# Designing a minibinder against a Bacillaceae ubiquitin

A lone tryptophan sits in a loop of this target, ubiquitin from Bacillaceae, offering a broad, flat ring to an approaching binder. Charged loop residues and short strands complete the site.

Target sequence: MNMYIDITIDLTHYNGSVFDLRLSDYHSVKKVIDIARQAQHVSVPPREGYWIRVVNKETVFSGEQKLSDCGITNGDRLEIL

Starting minibinder, 80 residues: SMSIKELKKKLISLVENSKKMSKSKKKKYLSQVLLLYKMVRAAKARRGISDDDDDDDPEVLENFRIVAAHLLEMIQKANQ

Structure prediction before any mutation:
Amino acid sequence: MNMYIDITIDLTHYNGSVFDLRLSDYHSVKKVIDIARQAQHVSVPPREGYWIRVVNKETVFSGEQKLSDCGITNGDRLEIL
Amino acid sequence: SMSIKELKKKLISLVENSKKMSKSKKKKYLSQVLLLYKMVRAAKARRGISDDDDDDDPEVLENFRIVAAHLLEMIQKANQ
């Protein structure tokens, strides 16, 4: 069963903002970045690898990993690298 | 500036030689450093760049430096 989670996205490296998203934890990190960029109308392409830092957990993940496999859940803050 | 090979060695050494870091933190950071390096190698392979080439592509190097800088900061903080 896929879970919807509430996370905070930091797109400030791409001229976006810090904002909240509610989405499925079945998504890959890459998909989350694409959703976040679309939501903020960011046209700057993401860097190769689609890396994020989970700020409150002091860890990094690449775009191919699913949110659920990374242990990303409600209240996590994802900085898009 | 350090080559990607030298930076990888430095990051691994800082994790493995830490006297302050728990075993679980060492495993976490080591896996992240190794994953980053694996992805750099894959990016080089897609571009036809030899893994032994010290002359890193600027785009590959920039992406690696951004992530590696975050890893370095987190590892250094964990060593304090």

Every structure and binding effect here comes from computation, not experiment.

Initially, binder helix 2 covers that tryptophan, W51, and forms salt bridges with target E48, while helix 3 reaches target R47, R53 and the strand from E58 to V60. Each candidate edits the best design so far, called the reference.

## Candidate 1

Q: What is L35→I/L36→W predicted to do to binding?

A: Leave it essentially unaltered. Both helix 2 leucines rest against target W51. Isoleucine only grazes it, while the new tryptophan maintains contact. Neither edit is kept.

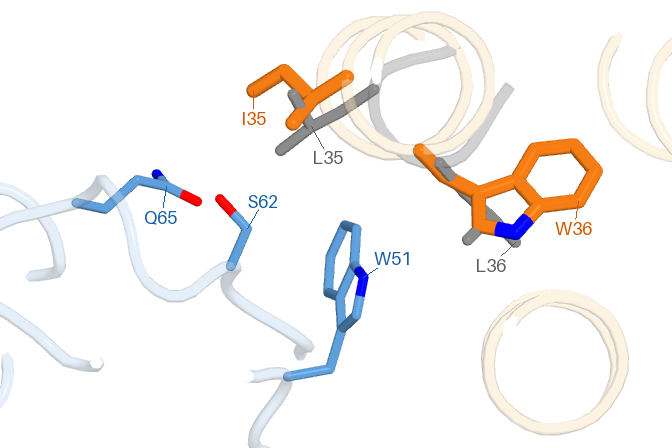
L35→I/L36→W beside target W51, S62 and Q65, with old side chains gray, new ones orange and target residues blue. These views use one predicted model apiece and draw its polar contacts as dashes; the description keeps to bonds found in a majority of the models.

## Candidate 2

Q: Should I expect L35→A/I66→M/L71→P to boost binding?

A: No, expect a decline. The original residues touch target W51, R47 and V60, respectively, and the variant has no reliable placement. Proline may disrupt helix 3, though its effect is not isolated.

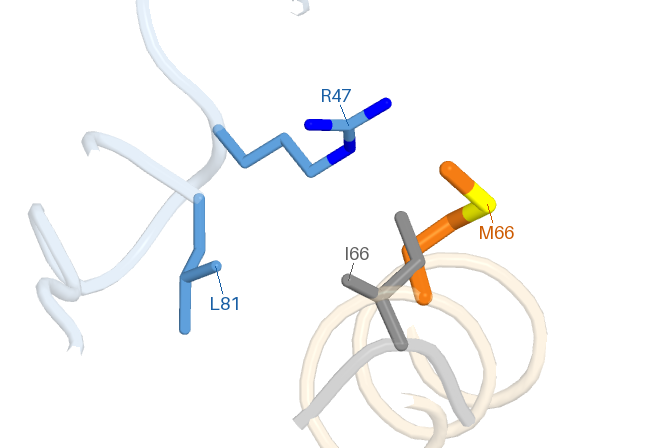
I66→M near target R47 and L81.

## Candidate 3

Q: True or false: L36→Y/R47→F/I66→D and the reference should bind about equally?

A: True, as modelled, so the reference stays. Tyrosine preserves the target W51 contact, phenylalanine trades a salt bridge with target E48 for packing, and aspartate lets go of target R47. Binder F64 newly meets W51, perhaps offsetting the losses.

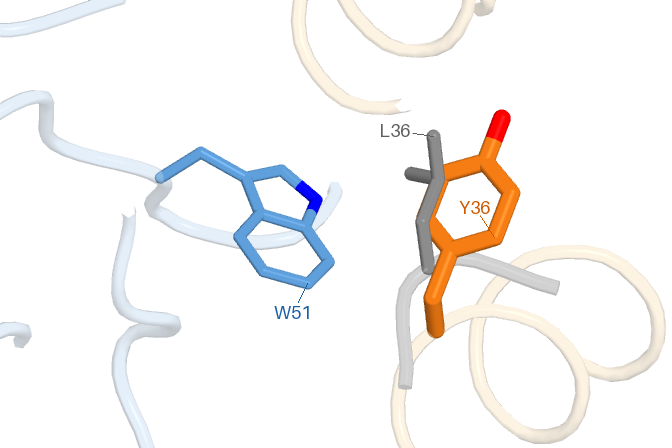
L36→Y beside target W51.

## Candidate 4

Q: For binding, is Y29→H/Q32→Y an improvement or a regression?

A: A predicted regression. On helix 2, Y29 skims target E58, while Q32 hydrogen-bonds to target T59 and leans on V60. A ring may fit poorly at 32 here, but the variant's position is too uncertain to tell.

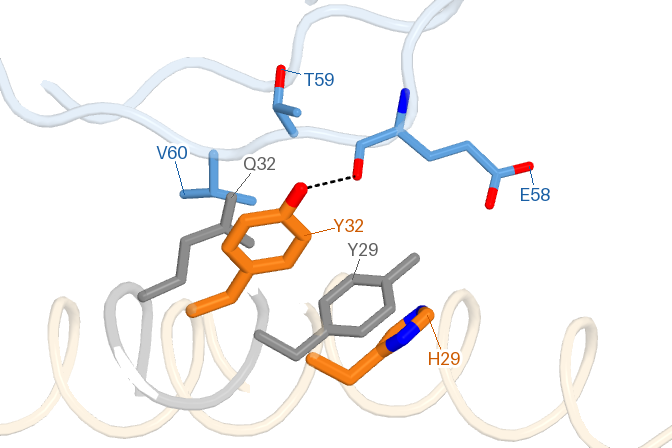
Y29→H/Q32→Y with target E58, T59 and V60.

## Candidate 5

Q: How does Q32→L/L36→N affect binding?

A: Predicted binding falls, and no dependable arrangement emerges. Leucine cannot reproduce glutamine's hydrogen bond to target T59, and asparagine offers target W51 less nonpolar surface. Either could matter.

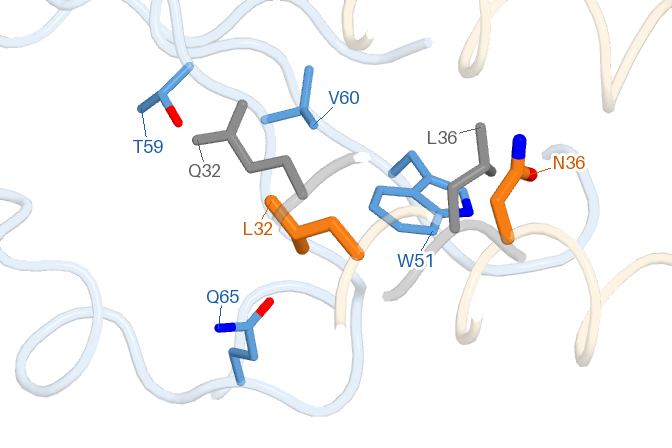
Q32→L/L36→N with target W51, T59, V60 and Q65.

## Candidate 6

Q: Is Y29→E/M74→Q likely to strengthen binding?

A: No, weakening is predicted. Helix 3's M74 lies across target E58, T59 and V60. Glutamine makes that contact more polar, and glutamate at 29 might repel target E58, although the variant's geometry is unresolved.

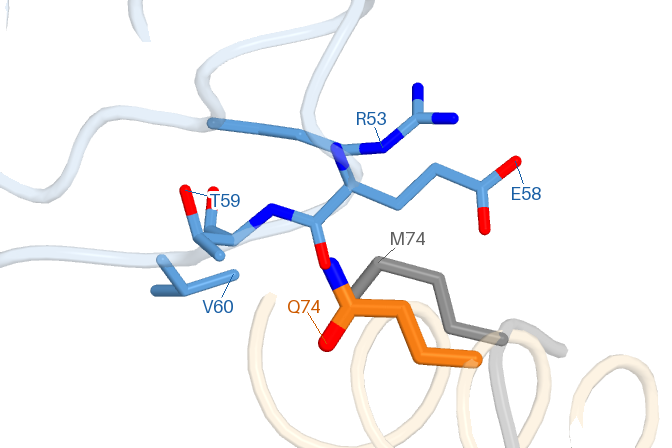
M74→Q near target R53, E58, T59 and V60.

## Candidate 7

Q: Y29→R/Q32→N binds about as well as the reference: true or false?

A: False; it is predicted to bind worse. Asparagine is shorter than glutamine and may not reach target T59. Without a trustworthy complex, arginine's effect near target E58 is unclear.

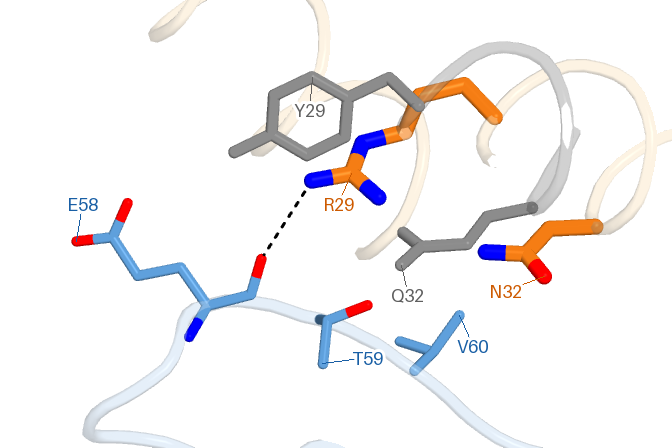
Y29→R/Q32→N beside target E58, T59 and V60.

## Candidate 8

Q: Is K28→T/N63→Y/V67→F a step forward or back?

A: A step back in computed binding. Binder K28 brushes the target around E58, while helix 3's N63 and V67 meet target R47 and W51. Two added rings might crowd this area, but the model cannot place the variant firmly.

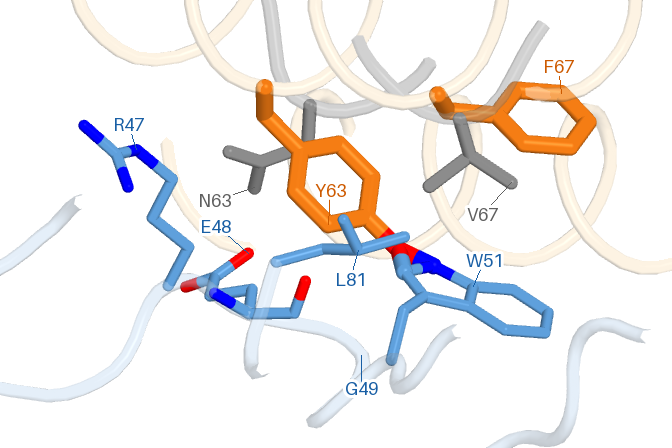
N63→Y/V67→F among target R47, E48, G49, W51 and L81.

## Candidate 9

Q: What is the binding consequence of N63→L/V67→L?

A: A predicted reduction, with no settled docking. Position 63 loses its polar amide beside target R47, and position 67 grows beside target W51. Shape and polarity may matter more here than extra hydrophobic surface.

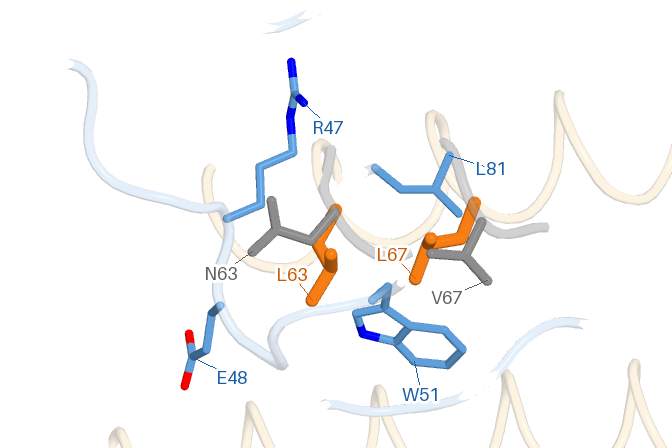
N63→L/V67→L with target R47, E48, W51 and L81.

## Candidate 10

Q: Should M39→L/E59→K/L71→M boost binding?

A: No, expect a drop. Binder M39 spans target G49, W51 and S62, binder L71 meets target V60, and binder E59 has no lasting contact. Swapping methionine and leucine may spoil the fit, though the new contacts are uncertain.

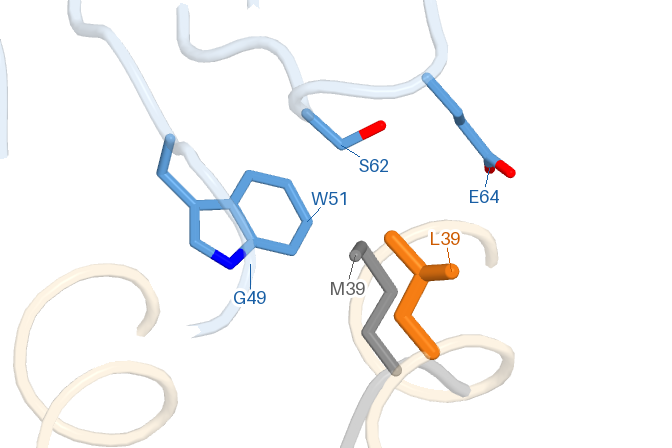
M39→L near target G49, W51, S62 and E64.

## Candidate 11

Q: True or false: Q32→I/L36→I/R46→V roughly matches the reference?

A: False; modelled binding is weaker and the placement doubtful. These helix 2 edits remove the groups that hydrogen-bond to target T59 and form a salt bridge with target E48. All add beta-branched side chains, which helices generally disfavor.

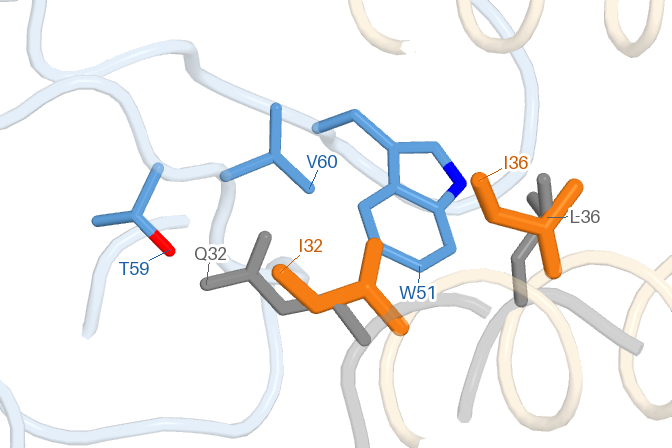
Q32→I/L36→I beside target W51, T59 and V60.

## Candidate 12

Q: Does K28→E/Q32→F/M39→A improve on the reference or fall behind?

A: It falls behind in predicted binding, without a convincing docked structure. Possible costs include an acid near target E58, no side-chain hydrogen bond to target T59, and less coverage of target W51.

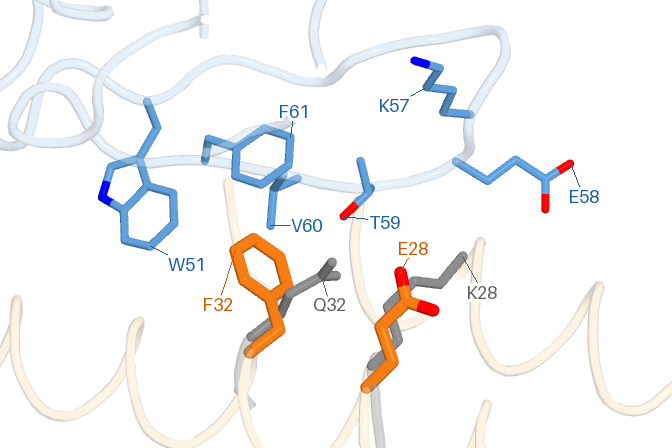
K28→E/Q32→F laid onto the earlier design's pose, with target W51 and K57 through F61.

## Candidate 13

Q: What does Y37→F/M39→H/R47→H mean for binding?

A: A large predicted gain, making this the new reference. On helix 2, H39 retains packing against target G49 and W51, gives up S62 and adds a hydrogen bond to target E64. H47 hydrogen-bonds to target E48 in place of a salt bridge, while position 37 has no persistent contact before or after.

Histidine's flat, polar ring plausibly suits a spot between a tryptophan and an acid, but no single edit can take the credit.

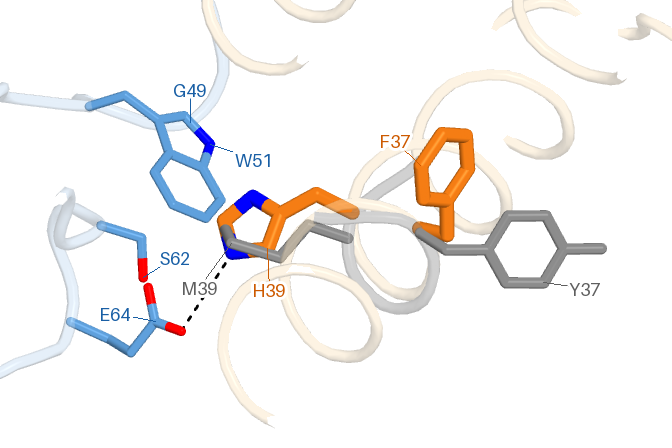
Y37→F/M39→H with target G49, W51, S62 and E64.

## Candidate 14

Q: Should I expect tighter binding from Y29→N/F64→Y?

A: No, expect a steep decline. In the current reference, Y29 hydrogen-bonds to the backbone of target E58, and F64 rests against target E48. Asparagine may be too short, or the added hydroxyl awkward; no reliable structure settles which.

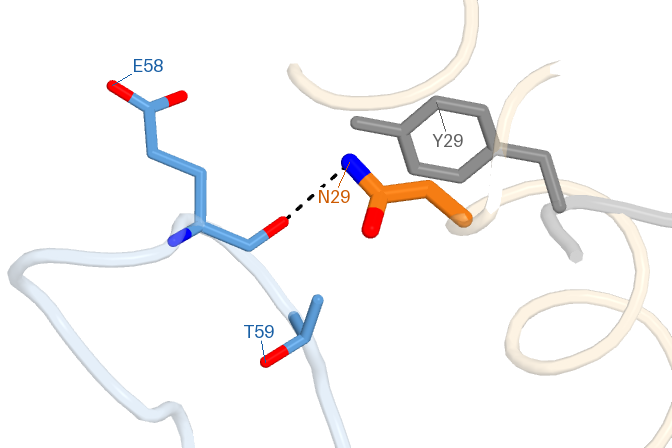
Y29→N beside target E58 and T59.

## Candidate 15

Q: N63→G and the reference bind about equally: true or false?

A: False; the variant is predicted to bind better and becomes the reference. Helix 3's N63 touches target R47 and hydrogen-bonds to the backbone of target E48, whereas glycine only skims that arginine. The contacts do not explain the gain.

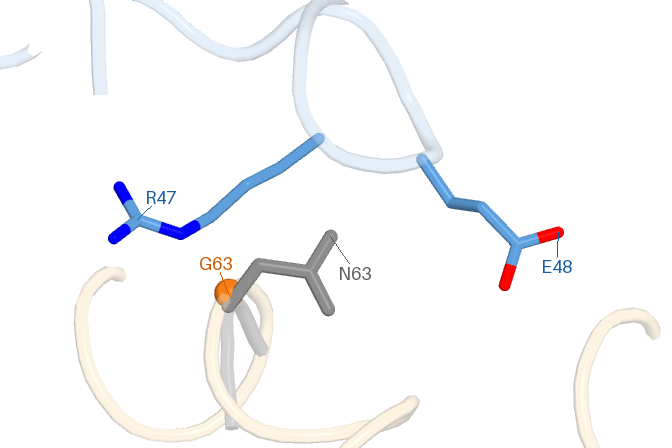
N63→G near target R47 and E48.

## Candidate 16

Q: Is Q32→F/L35→H an improvement or a regression?

A: Neither; predicted binding is on par, so the reference stays. H35 remains against target W51 and adds hydrogen bonds to target S62 and Q65. F32 packs against target T59, losing glutamine's hydrogen bond and V60 contact.

Elsewhere, binder M74 trades target T59 for V60, binder H70 leaves target R53, and binder K77 loses its salt bridge to target E58. Gains and losses may cancel.

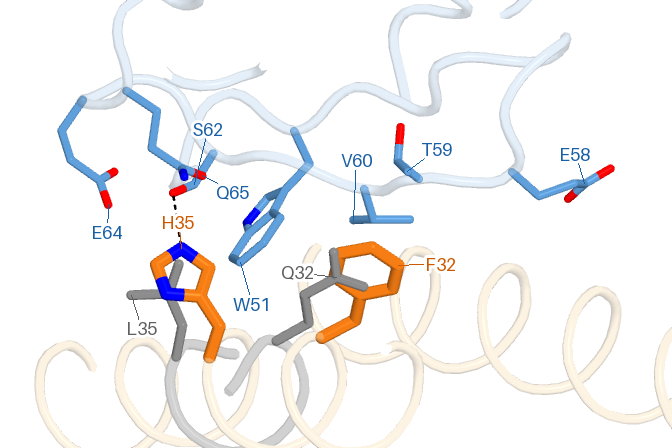
Q32→F/L35→H with target W51, T59, V60, S62, Q65 and their neighbors.

## Candidate 17

Q: What effect does M74→L have on binding?

A: A sharp predicted reduction. Like methionine, leucine lies against target E58 and T59, so the contacts leave this drop unexplained.

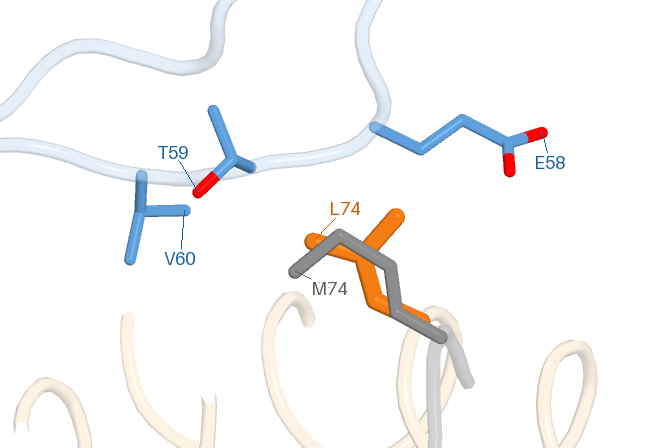
M74→L beside target E58, T59 and V60.

## Candidate 18

Q: Should I expect H70→T/M74→L to boost binding?

A: Yes, a boost is predicted, and both edits are kept. T70 preserves contact with target R53 and L81, as L74 does with target E58 and T59. Binder E73 gains a salt bridge to target R53, and binder Q32 a hydrogen bond to the backbone of target V60.

Since M74→L alone fares badly, H70→T makes the difference when leucine is present. The smaller threonine may let helix 3 settle differently, but it is never tested alone.

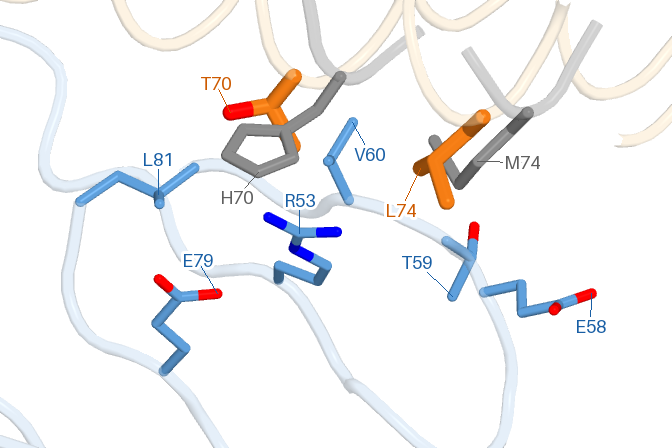
H70→T/M74→L with target R53, E58, T59, V60, E79 and L81.

## What the target wants

Candidate 18 is the best design overall, with predicted binding far better than the starting design's. It carries Y37→F/M39→H/R47→H/N63→G/H70→T/M74→L.

Final sequence: SMSIKELKKKLISLVENSKKMSKSKKKKYLSQVLLLFKHVRAAKARHGISDDDDDDDPEVLEGFRIVAATLLELIQKANQ

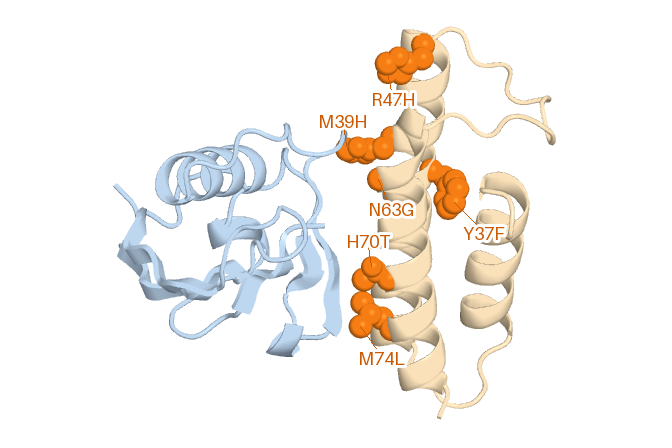
The whole final complex, with the target pale blue, the binder pale orange and side chains changed from the start as orange spheres.

The predictions favor surrounding target W51 with nonpolar binder residues L35, L36 and V67, plus a histidine at 39 that also reaches target E64. Aromatic rings at binder position 36 are tolerated in combination with other edits, without a net gain.

Along the target strand from E58 to V60, they favor hydrogen bonds from binder Y29 and Q32, nonpolar packing from L71 and L74, and a positive charge at K77. Target E48 is paired with binder R46, H47 and F64, and target R53 with compact T70 and acidic E73. Beside target R47, the binder keeps nonpolar I66 and does better with glycine than asparagine at 63.

The predictions argue most directly against leucine at binder position 74 while histidine remains at 70. More tentatively, because the edits come in groups, they discourage replacing Y29, enlarging V67, putting proline in helix 3, using leucine or alanine at 39, and removing Q32's hydrogen bonding without adding polar contacts elsewhere.